The target was the regulatory protein MarR from Spirochaetota.

Target sequence: MHQQLCALKDILRSITQLEEAIQATYHISLTEAMVLCAIDGGCRYAHDLAEDVGLSPSRLSRIIAGLERKGLLEREQNREDRRHWQNRPTEAGKTLLVHMKTEGIDIPPALESIILVHEKE

Starting binder sequence: GRKFNMGPGGIEKLLEAIREAERLVRELAEEGLIDPALFSRLMPKLRQLSIFARAMARYALRRRRRRRRNQ

Predicted starting complex, target first:
């Protein structure tokens, strides 16, 4: 009982530590990183994107605006569907995503412990 | 601390950790042992992490396909 609650609190702390590591290393929030990754992965329309990343439309709009201000994201008219604007990563945004892959991110020990427990099975 | 390699093996381990955490949260919720407010805060964060990790995995897969074609 109490061990399960302690494990849950450790997971929350680990998520916070991951968020802090991304911010310290790449100067974006985890939410911004997720939106940028999802857009680069092909989910570029705002409605579908909000559902995919689990954000309200207003929260997503603020995140997209922040990424645009940072020069990591831009909007363009979709040539295949001219009724809609779509989001795309800038070259700086693509470069940041590549750096995340190649430079890595420090993983908090609590998340690492969960992985090790799972591997024992 | 240790650097987590965001290559395919490292991303897979992160996804496994996220799935295990989601399982634990759901088990506690089914048993009535988790504060509903905590559940409401945790599940969206775990979902967001899962989306992030899957997007990074798809990016890594696209790069491997391109390298194979160039060889």
């Amino acid at each position: 009982m109490h061990q399960q609650l302690c494990a849950l609190k450790d997971i929350l702390r680990s998520i916070t530590q991951l968020e802090e590591a991304i911010q310290a290393t790449y100067h974006i929030s985890l939410t911004e990183a997720m939106v940028l990754c999802a857009i680069d992965g092909g989910c570029r329309y705002a409605h579908d994107l909000a559902e995919d990343v689990g954000l309200s439309p207003s929260r997503l709009s603020r995140i997209i605006a922040g990424l645009e201000r940072k020069g990591l994201l831009e909007r363009e008219q979709n040539r295949e569907d001219r009724r809609h604007w779509q989001n795309r990563p800038t070259e700086a945004g693509k470069t940041l995503l590549v750096h995340m892959k190649t430079e890595g991110i420090d993983i908090p020990p609590a998340l690492e412990s969960i992985i090790l427990v799972h591997e024992k099975e | 601390g240790r650097k987590f390699n965001m290559g395919p093996g490292g991303i897979e381990k992160l996804l496994e950790a996220i799935r295990e955490a989601e399982r634990l949260v759901r088990e506690l919720a089914e048993e009535g042992l988790i504060d509903p407010a905590l559940f409401s805060r945790l599940m969206p964060k775990l979902r967001q992490l899962s989306i992030f990790a899957r997007a990074m995995a798809r990016y890594a897969l696209r790069r491997r396909r391109r390298r194979r074609r160039n060889q």

All structures and effects on binding described here were computed, and none was measured experimentally.

## Variant 1

The starting binder received Lys13His/Gln48Trp/Tyr59His/Arg62Asn, with the first mutation in helix 1 and the rest in helix 2. It could not be placed reliably on the target, so the original contacts were unknown. The variant ranked worse and was dropped. Its placement was also uncertain, leaving the decline unexplained.

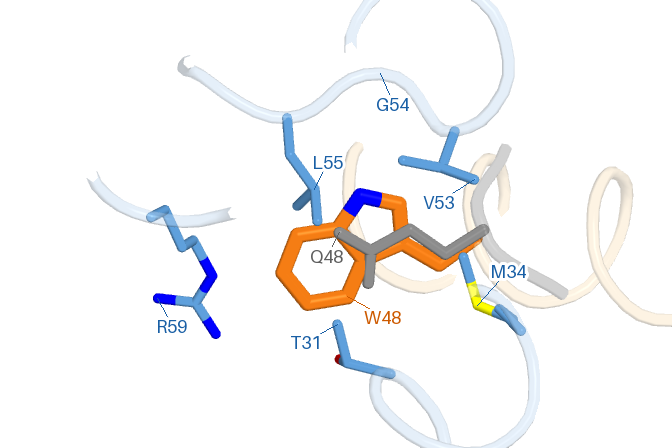
Binder mutation Gln48Trp, with the old side chain in gray, the new one in orange, and target residues including Thr31, Met34 and Val53 in blue. Here and below, any dashes link polar atoms that lie close in one sampled model; some don't hold up in repeat predictions, and the text doesn't count them.

## Variant 2

Leu14Pro/Glu31Arg/Leu46Ser/Tyr59Phe altered both helices of the starting binder, again at residues with unknown contacts. Predicted affinity fell, and no dependable binding mode emerged. Proline may have disrupted helix 1, but its effect was not isolated.

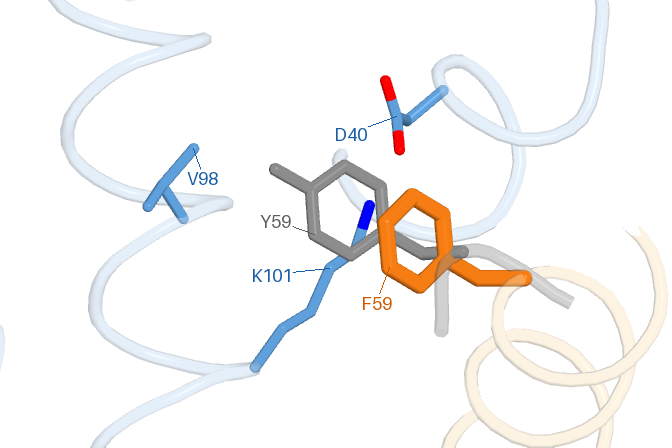
Tyr59Phe with target Asp40, Val98 and Lys101.

## Variant 3

Glu16Tyr/Arg62Gln removed a charge from each helix of the starting binder, where neither residue had an assignable partner. The ranking was essentially unchanged, and the pair was not kept. Neither new side chain engaged the target consistently.

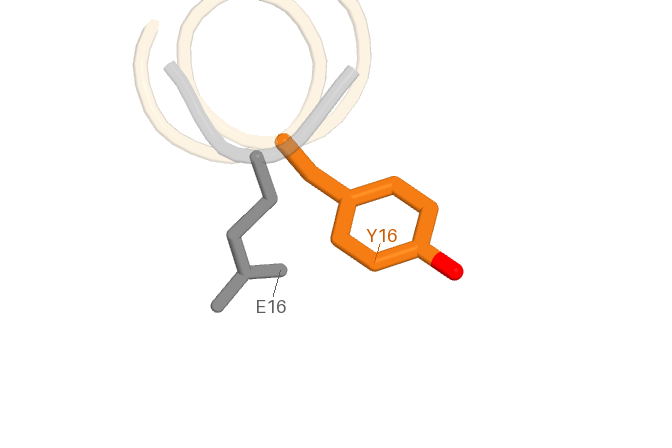
Glu16Tyr, with the old binder superimposed on the new pose and no target residue near enough to draw.

## Variant 4

Lys45Arg exchanged basic residues at a helix 2 position whose contacts were undefined. The variant performed about as well in silico as the starting binder, which remained the best design so far. The modelled complex was still too uncertain to interpret.

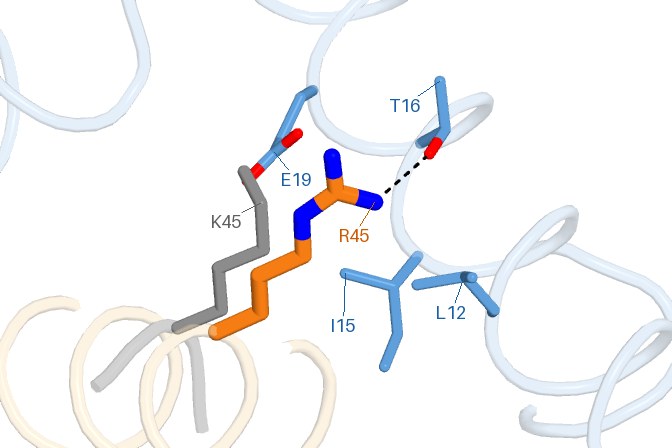
Lys45Arg with target Leu12, Ile15, Thr16 and Glu19.

## Variant 5

Glu16Arg/Ala55Leu reversed a charge in helix 1 and enlarged a side chain in helix 2, at positions without established contacts. The variant ranked better and became the best design so far. Binder Arg16 formed a salt bridge with target Glu119, while binder Leu55 lay against target Met34, Cys37 and Ala38. Either the charge pairing or the added nonpolar surface could have helped to settle the binder in place.

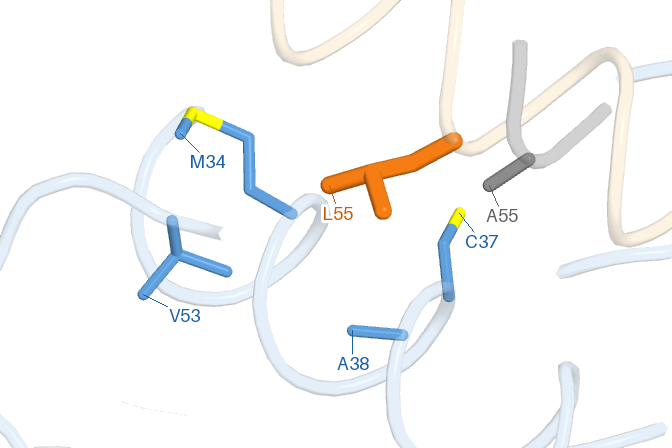
Ala55Leu with target Met34, Cys37, Ala38 and Val53.

## Variant 6

Ile51Val/Arg54Pro modified helix 2, where Ile51 had contacted target Met34 and Val53 and Arg54 had no regular partner. The variant underperformed in silico and was discarded. It no longer had a well-defined position on the target. Proline, which lacks a backbone amide hydrogen, probably disturbed the helix, although the shorter valine may also have contributed.

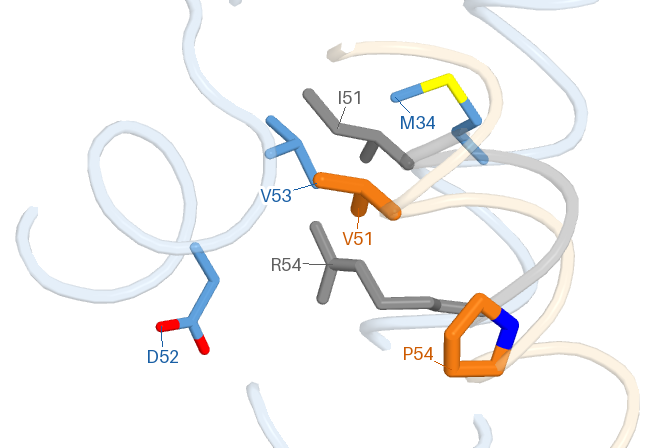
Ile51Val/Arg54Pro with target Met34, Asp52 and Val53.

## Variant 7

Met6Phe lay in the binder's N-terminal loop. The methionine had touched target Lys101 and Ile105, with a backbone hydrogen bond to the lysine. Predicted affinity rose sharply, and the mutation was carried forward.

The new ring nestled among target Leu18, Ile22, Met100 and Ile105, and the residue's backbone hydrogen-bonded to that of Met100. Neighboring binder residues also engaged: Lys3 formed a salt bridge with target Asp106, Phe4 met target Ile115, and Asn5 met target Lys101. The rigid aromatic side chain probably filled a hydrophobic pocket more completely and so anchored the whole loop.

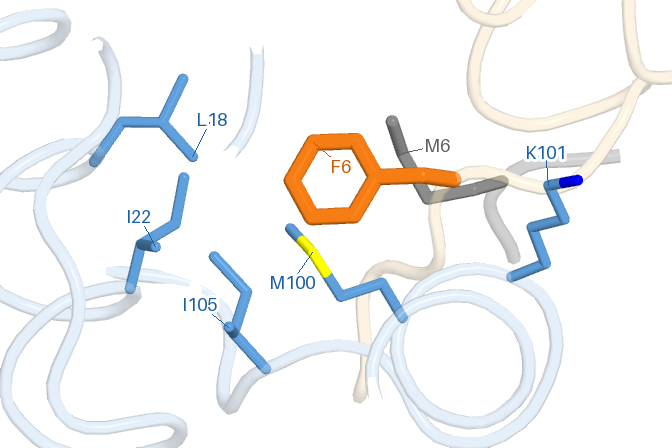
Met6Phe with target Leu18, Ile22, Met100, Lys101 and Ile105.

## Variant 8

Phe52Met replaced a helix 2 ring that had rested on target Leu30, Ala33 and Met34. The variant was predicted to bind much more weakly and was rejected. Methionine still reached Leu30 and Met34 but missed Ala33. Binder Phe6 also lost target Leu18, and binder Gly7 lost its backbone hydrogen bond with target Lys101. These wider changes suggested that the ring helped to seat both helix and loop.

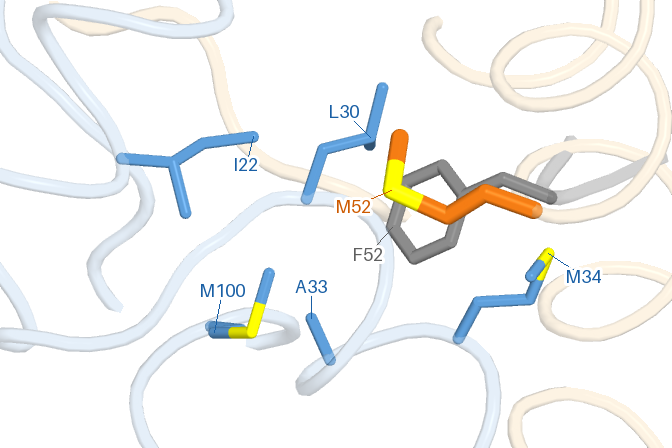
Phe52Met with target Ile22, Leu30, Ala33, Met34 and Met100.

## Variant 9

Lys3Arg/Ala21Ser/Glu31Asp/Gln48Lys spanned the binder's loop and both helices. Lys3 had paired with target Asp106, Ala21 had touched target Ile11, and Gln48 had hydrogen-bonded to target Thr31, whereas Glu31 had no persistent contact. The variant outperformed the best design so far in silico and replaced it.

Binder Arg3 kept the salt bridge, lay against target Ile105 and hydrogen-bonded to the target backbone at Glu103 and Gly104. Binder Lys48 preserved the bond to Thr31 while contacting target Leu30 and Met34. Binder Ser21 and Asp31 behaved like their predecessors. Farther away, binder Tyr59 gained target Leu97 and Val98, and binder Arg62 formed a salt bridge with target Asp40. Arginine's extra hydrogen-bond donors and lysine's long aliphatic stem were plausible contributors, but neither was tested alone.

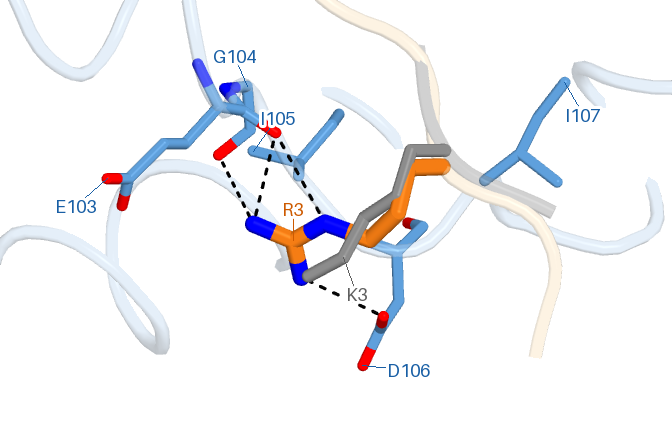
Lys3Arg with the target segment from Glu103 to Ile107.

## Variant 10

Gly1Ser changed the binder's first residue, which had only grazed target Asp106. Predicted affinity held level, and glycine was retained. Serine made the same marginal contact, consistent with a terminus that contributed little.

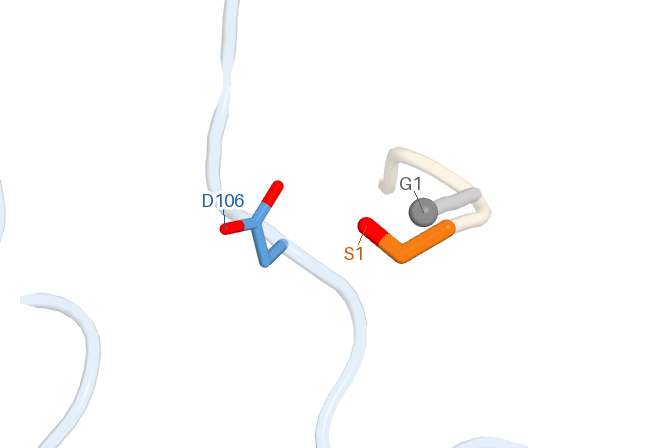
Gly1Ser with target Asp106.

## Variant 11

Leu42Arg/Tyr59Phe altered helix 2. Binder Leu42 had sat against target Leu8, Ile11 and Leu12. Binder Tyr59 had contacted target Cys37, Asp40, Leu97 and Lys101 and hydrogen-bonded to the Val98 backbone. The variant ranked far worse.

Arg42 retained only target Leu12, Phe59 merely brushed target Cys37, and binder Leu38 and Lys45 lost target Leu8 and Leu12, respectively. Placing a charge on a hydrophobic patch was a likely cause, although the mutations were not separated.

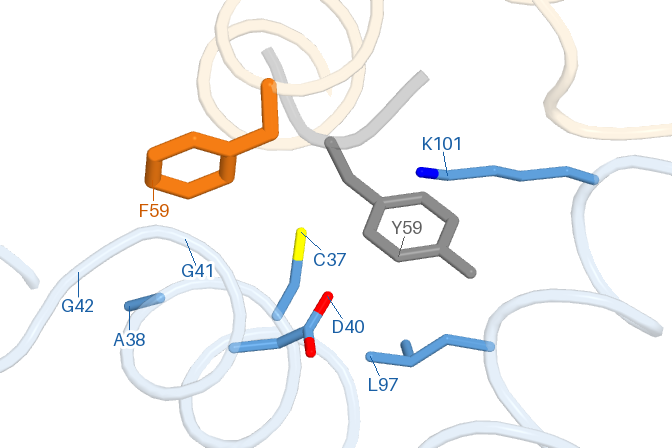
Tyr59Phe with target residues including Cys37, Asp40, Leu97 and Lys101.

## Variant 12

Arg3Trp/Lys45Leu/Lys48Val/Tyr59Trp made the binder's loop and helix 2 more hydrophobic. Besides packing against the target, the old residues had made polar interactions with its Asp106, Glu19, Thr31 and Val98, respectively. The combination was expected to hurt binding severely. No reliable complex was obtained, so individual effects could not be traced. Lost salt bridges and hydrogen bonds, or poorly fitting shapes, may have been responsible.

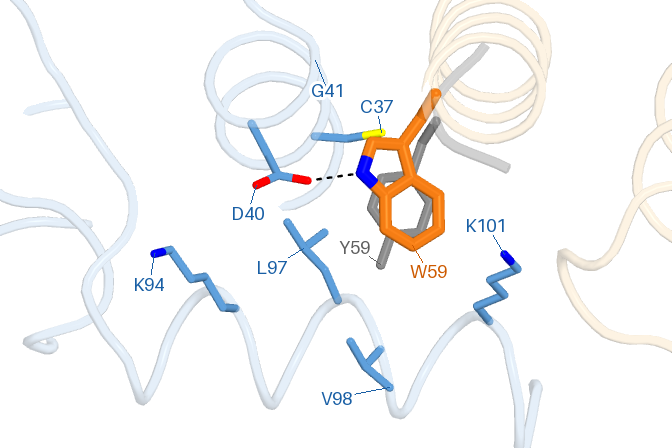
Tyr59Trp with target residues including Cys37, Asp40, Val98 and Lys101.

## Variant 13

In Lys13Ile/Phe52Leu, the helix 1 lysine had touched target Ile115, and the helix 2 phenylalanine had contacted target Leu30, Ala33, Met34 and Met100. Predicted affinity fell. Ile13 kept Ile115 and added target Glu119, but Leu52 did not reach Met100. Binder Phe6 also lost target Leu18 and Ile105, and binder Lys48 its bond to target Thr31. The resemblance to Phe52Met pointed to the missing ring, without excluding an effect of Ile13.

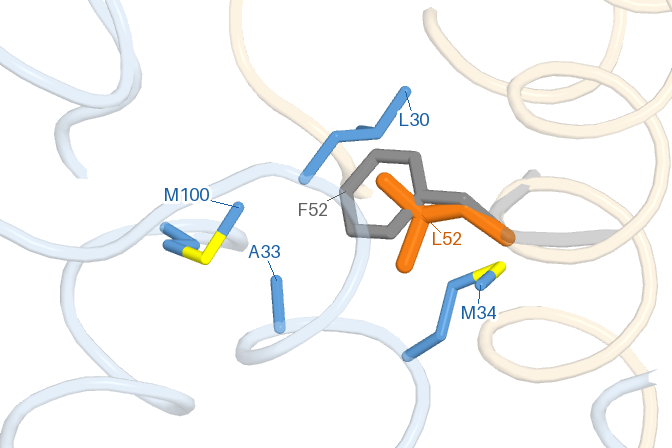
Phe52Leu with target Leu30, Ala33, Met34 and Met100.

## Variant 14

Met56Ile replaced a helix 2 residue that had extended to target Met100 and Lys101. The variant underperformed in silico. Isoleucine contacted target Cys37 instead, while binder Leu55 lost target Cys37 and Ala38, and binder Phe52 lost target Ala33. The shorter, β-branched side chain apparently lacked methionine's reach and unsettled its neighbors.

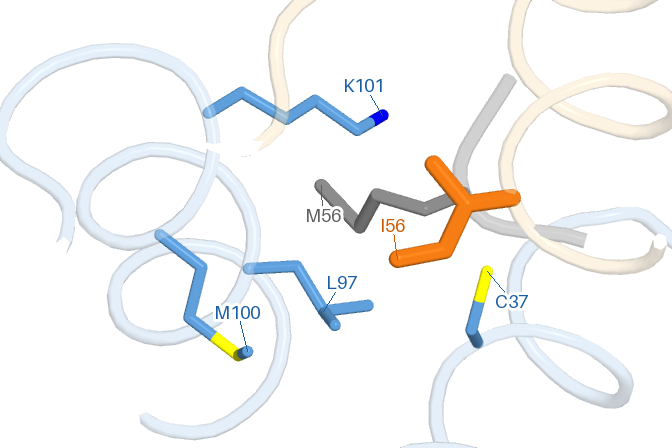
Met56Ile with target Cys37, Leu97, Met100 and Lys101.

## Variant 15

Leu46Asn/Arg62Asn introduced amides into helix 2, where Leu46 had leaned on target Ile15 and Arg62 had paired with target Asp40. Much weaker binding was predicted. Asn46 hardly reached Ile15, Asn62 had no lasting partner, and binder Leu42 lost target Ile11. Binder Arg63 took over the salt bridge to Asp40, which made the loss of hydrophobic packing at position 46 the likelier cause.

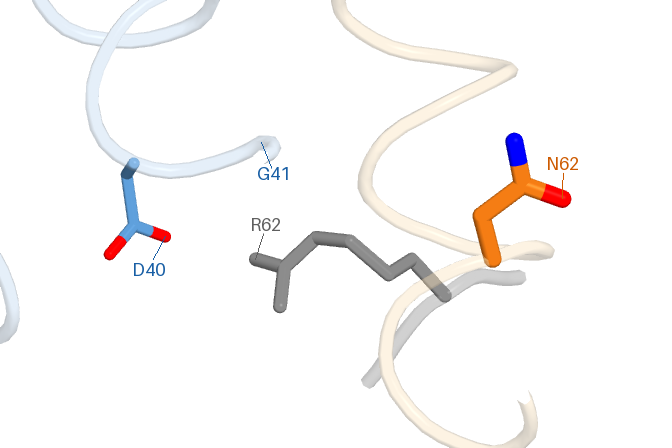
Arg62Asn with target Asp40 and Gly41.

## Variant 16

Tyr59Ala truncated the helix 2 side chain that had contacted target Cys37, Asp40, Leu97, Val98 and Lys101. The variant ranked about the same and was not adopted. Alanine only skimmed Lys101, and the salt bridge between binder Arg62 and target Asp40 disappeared. Both the tyrosine and that bridge therefore seemed dispensable, strengthening the inference that Leu42Arg and Leu46Asn drove the losses in variants 11 and 15.

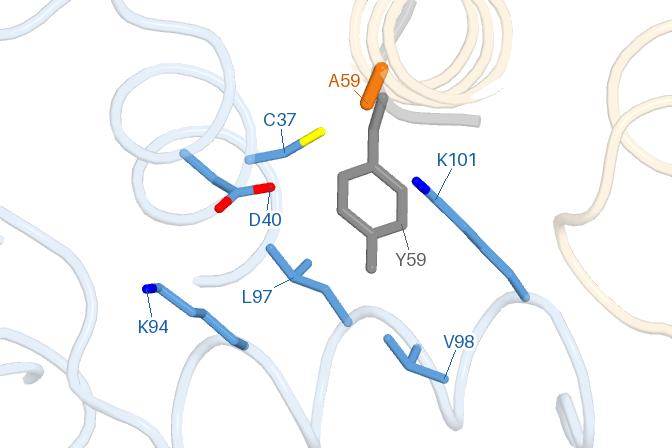
Tyr59Ala with target residues including Cys37, Asp40, Leu97 and Lys101.

## Variant 17

Leu14Lys/Leu55Met changed a leucine in each binder helix. Leu14 had made glancing contact with target Ile115, and Leu55 had covered target Met34, Cys37 and Ala38. Predicted affinity fell steeply.

Lys14 lay against Ile115, but Met55 lost Met34, and binder Phe6 parted from target Leu18 and Met100, giving up its backbone hydrogen bond. Either the new charge or the more flexible methionine could have shifted the loop indirectly; the contacts did not show which.

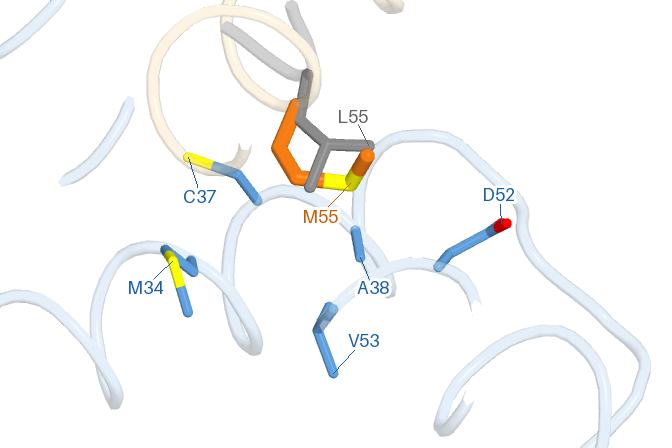
Leu55Met with target residues including Met34, Cys37 and Ala38.

## Variant 18

Ser21Trp/Val25Trp added bulk to helix 1, where Ser21 had contacted target Ile11 and Val25 had just reached target Leu8. Predicted affinity was little changed, and the pair was not kept. Trp21 spread across target Ile11, Ser14, Ile15, Leu111 and Ile114, while Trp25 remained peripheral. Binder Phe6 lost target Leu18, which may have offset any benefit from the broader packing.

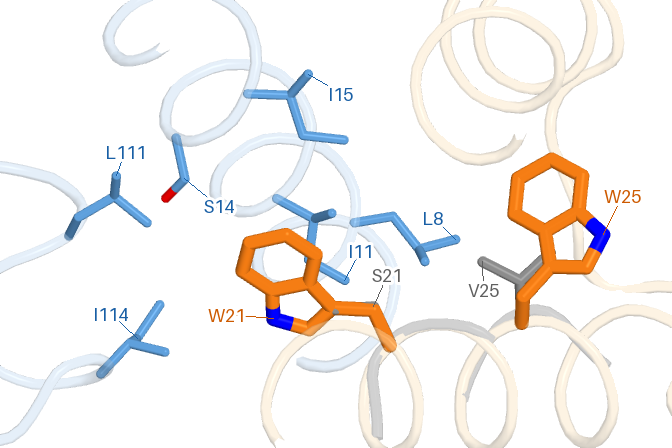
Ser21Trp/Val25Trp with target Leu8, Ile11, Ser14, Ile15, Leu111 and Ile114.

## Variant 19

Arg63Asp reversed the charge of a helix 2 residue that had no consistent target partner. It was expected neither to help nor to hurt appreciably, and arginine was retained. Asp63 formed a salt bridge with target Lys101, perhaps too exposed to solvent to add much.

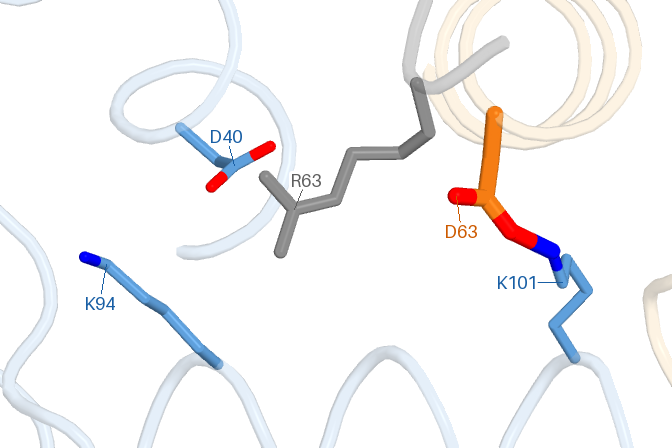
Arg63Asp with target Asp40, Lys94 and Lys101.

## Final design and target preferences

Variant 9 was the best design overall. It carried Lys3Arg/Met6Phe/Glu16Arg/Ala21Ser/Glu31Asp/Gln48Lys/Ala55Leu, ranked far better than the starting binder and had a confidently modelled interface.

Final binder sequence: GRRFNFGPGGIEKLLRAIRESERLVRELAEDGLIDPALFSRLMPKLRKLSIFARLMARYALRRRRRRRRNQ

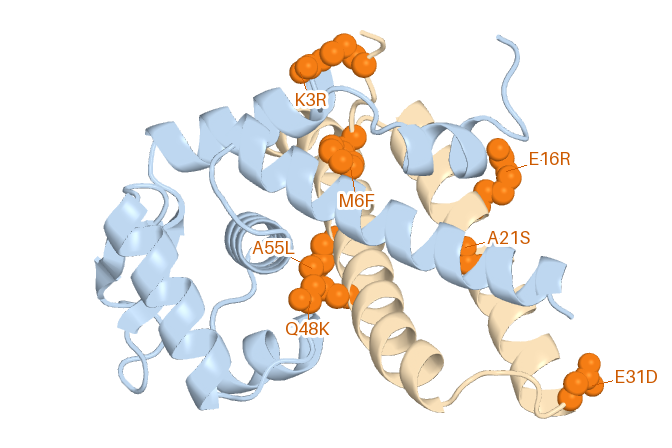
The final complex, with the target in pale blue, the binder in pale orange, and side chains that differ from the start as orange spheres.

The predictions favored a largely hydrophobic interface anchored by phenylalanines at binder positions 6 and 52. The former lay among target Leu18, Ile22, Met100 and Ile105, and the latter against target Leu30, Ala33, Met34 and Met100. Methionine ranked far worse at both, whereas at binder position 56 it outperformed the branched isoleucine.

Combined mutations gave less direct support for aliphatic side chains: binder Leu42 and Leu46 against target Leu8, Ile11, Leu12 and Ile15, and binder Ile51 and Leu55 around target Met34. They also suggested a preference for long basic residues at binder positions 3, 45 and 48, facing target Asp106, Glu19 and Thr31. The binder's N-terminal loop added backbone hydrogen bonds along the target between Met100 and Ile107.

The predictions argued against helical prolines, polar or charged replacements for the interface leucines, and stripping out the basic contacts together. Several poorer variants also loosened binder Phe6 from a distance. Extra contacts at binder positions 21, 59 and 63 brought no clear predicted gain, so keeping the aromatic anchors seated appeared more valuable than enlarging the interface.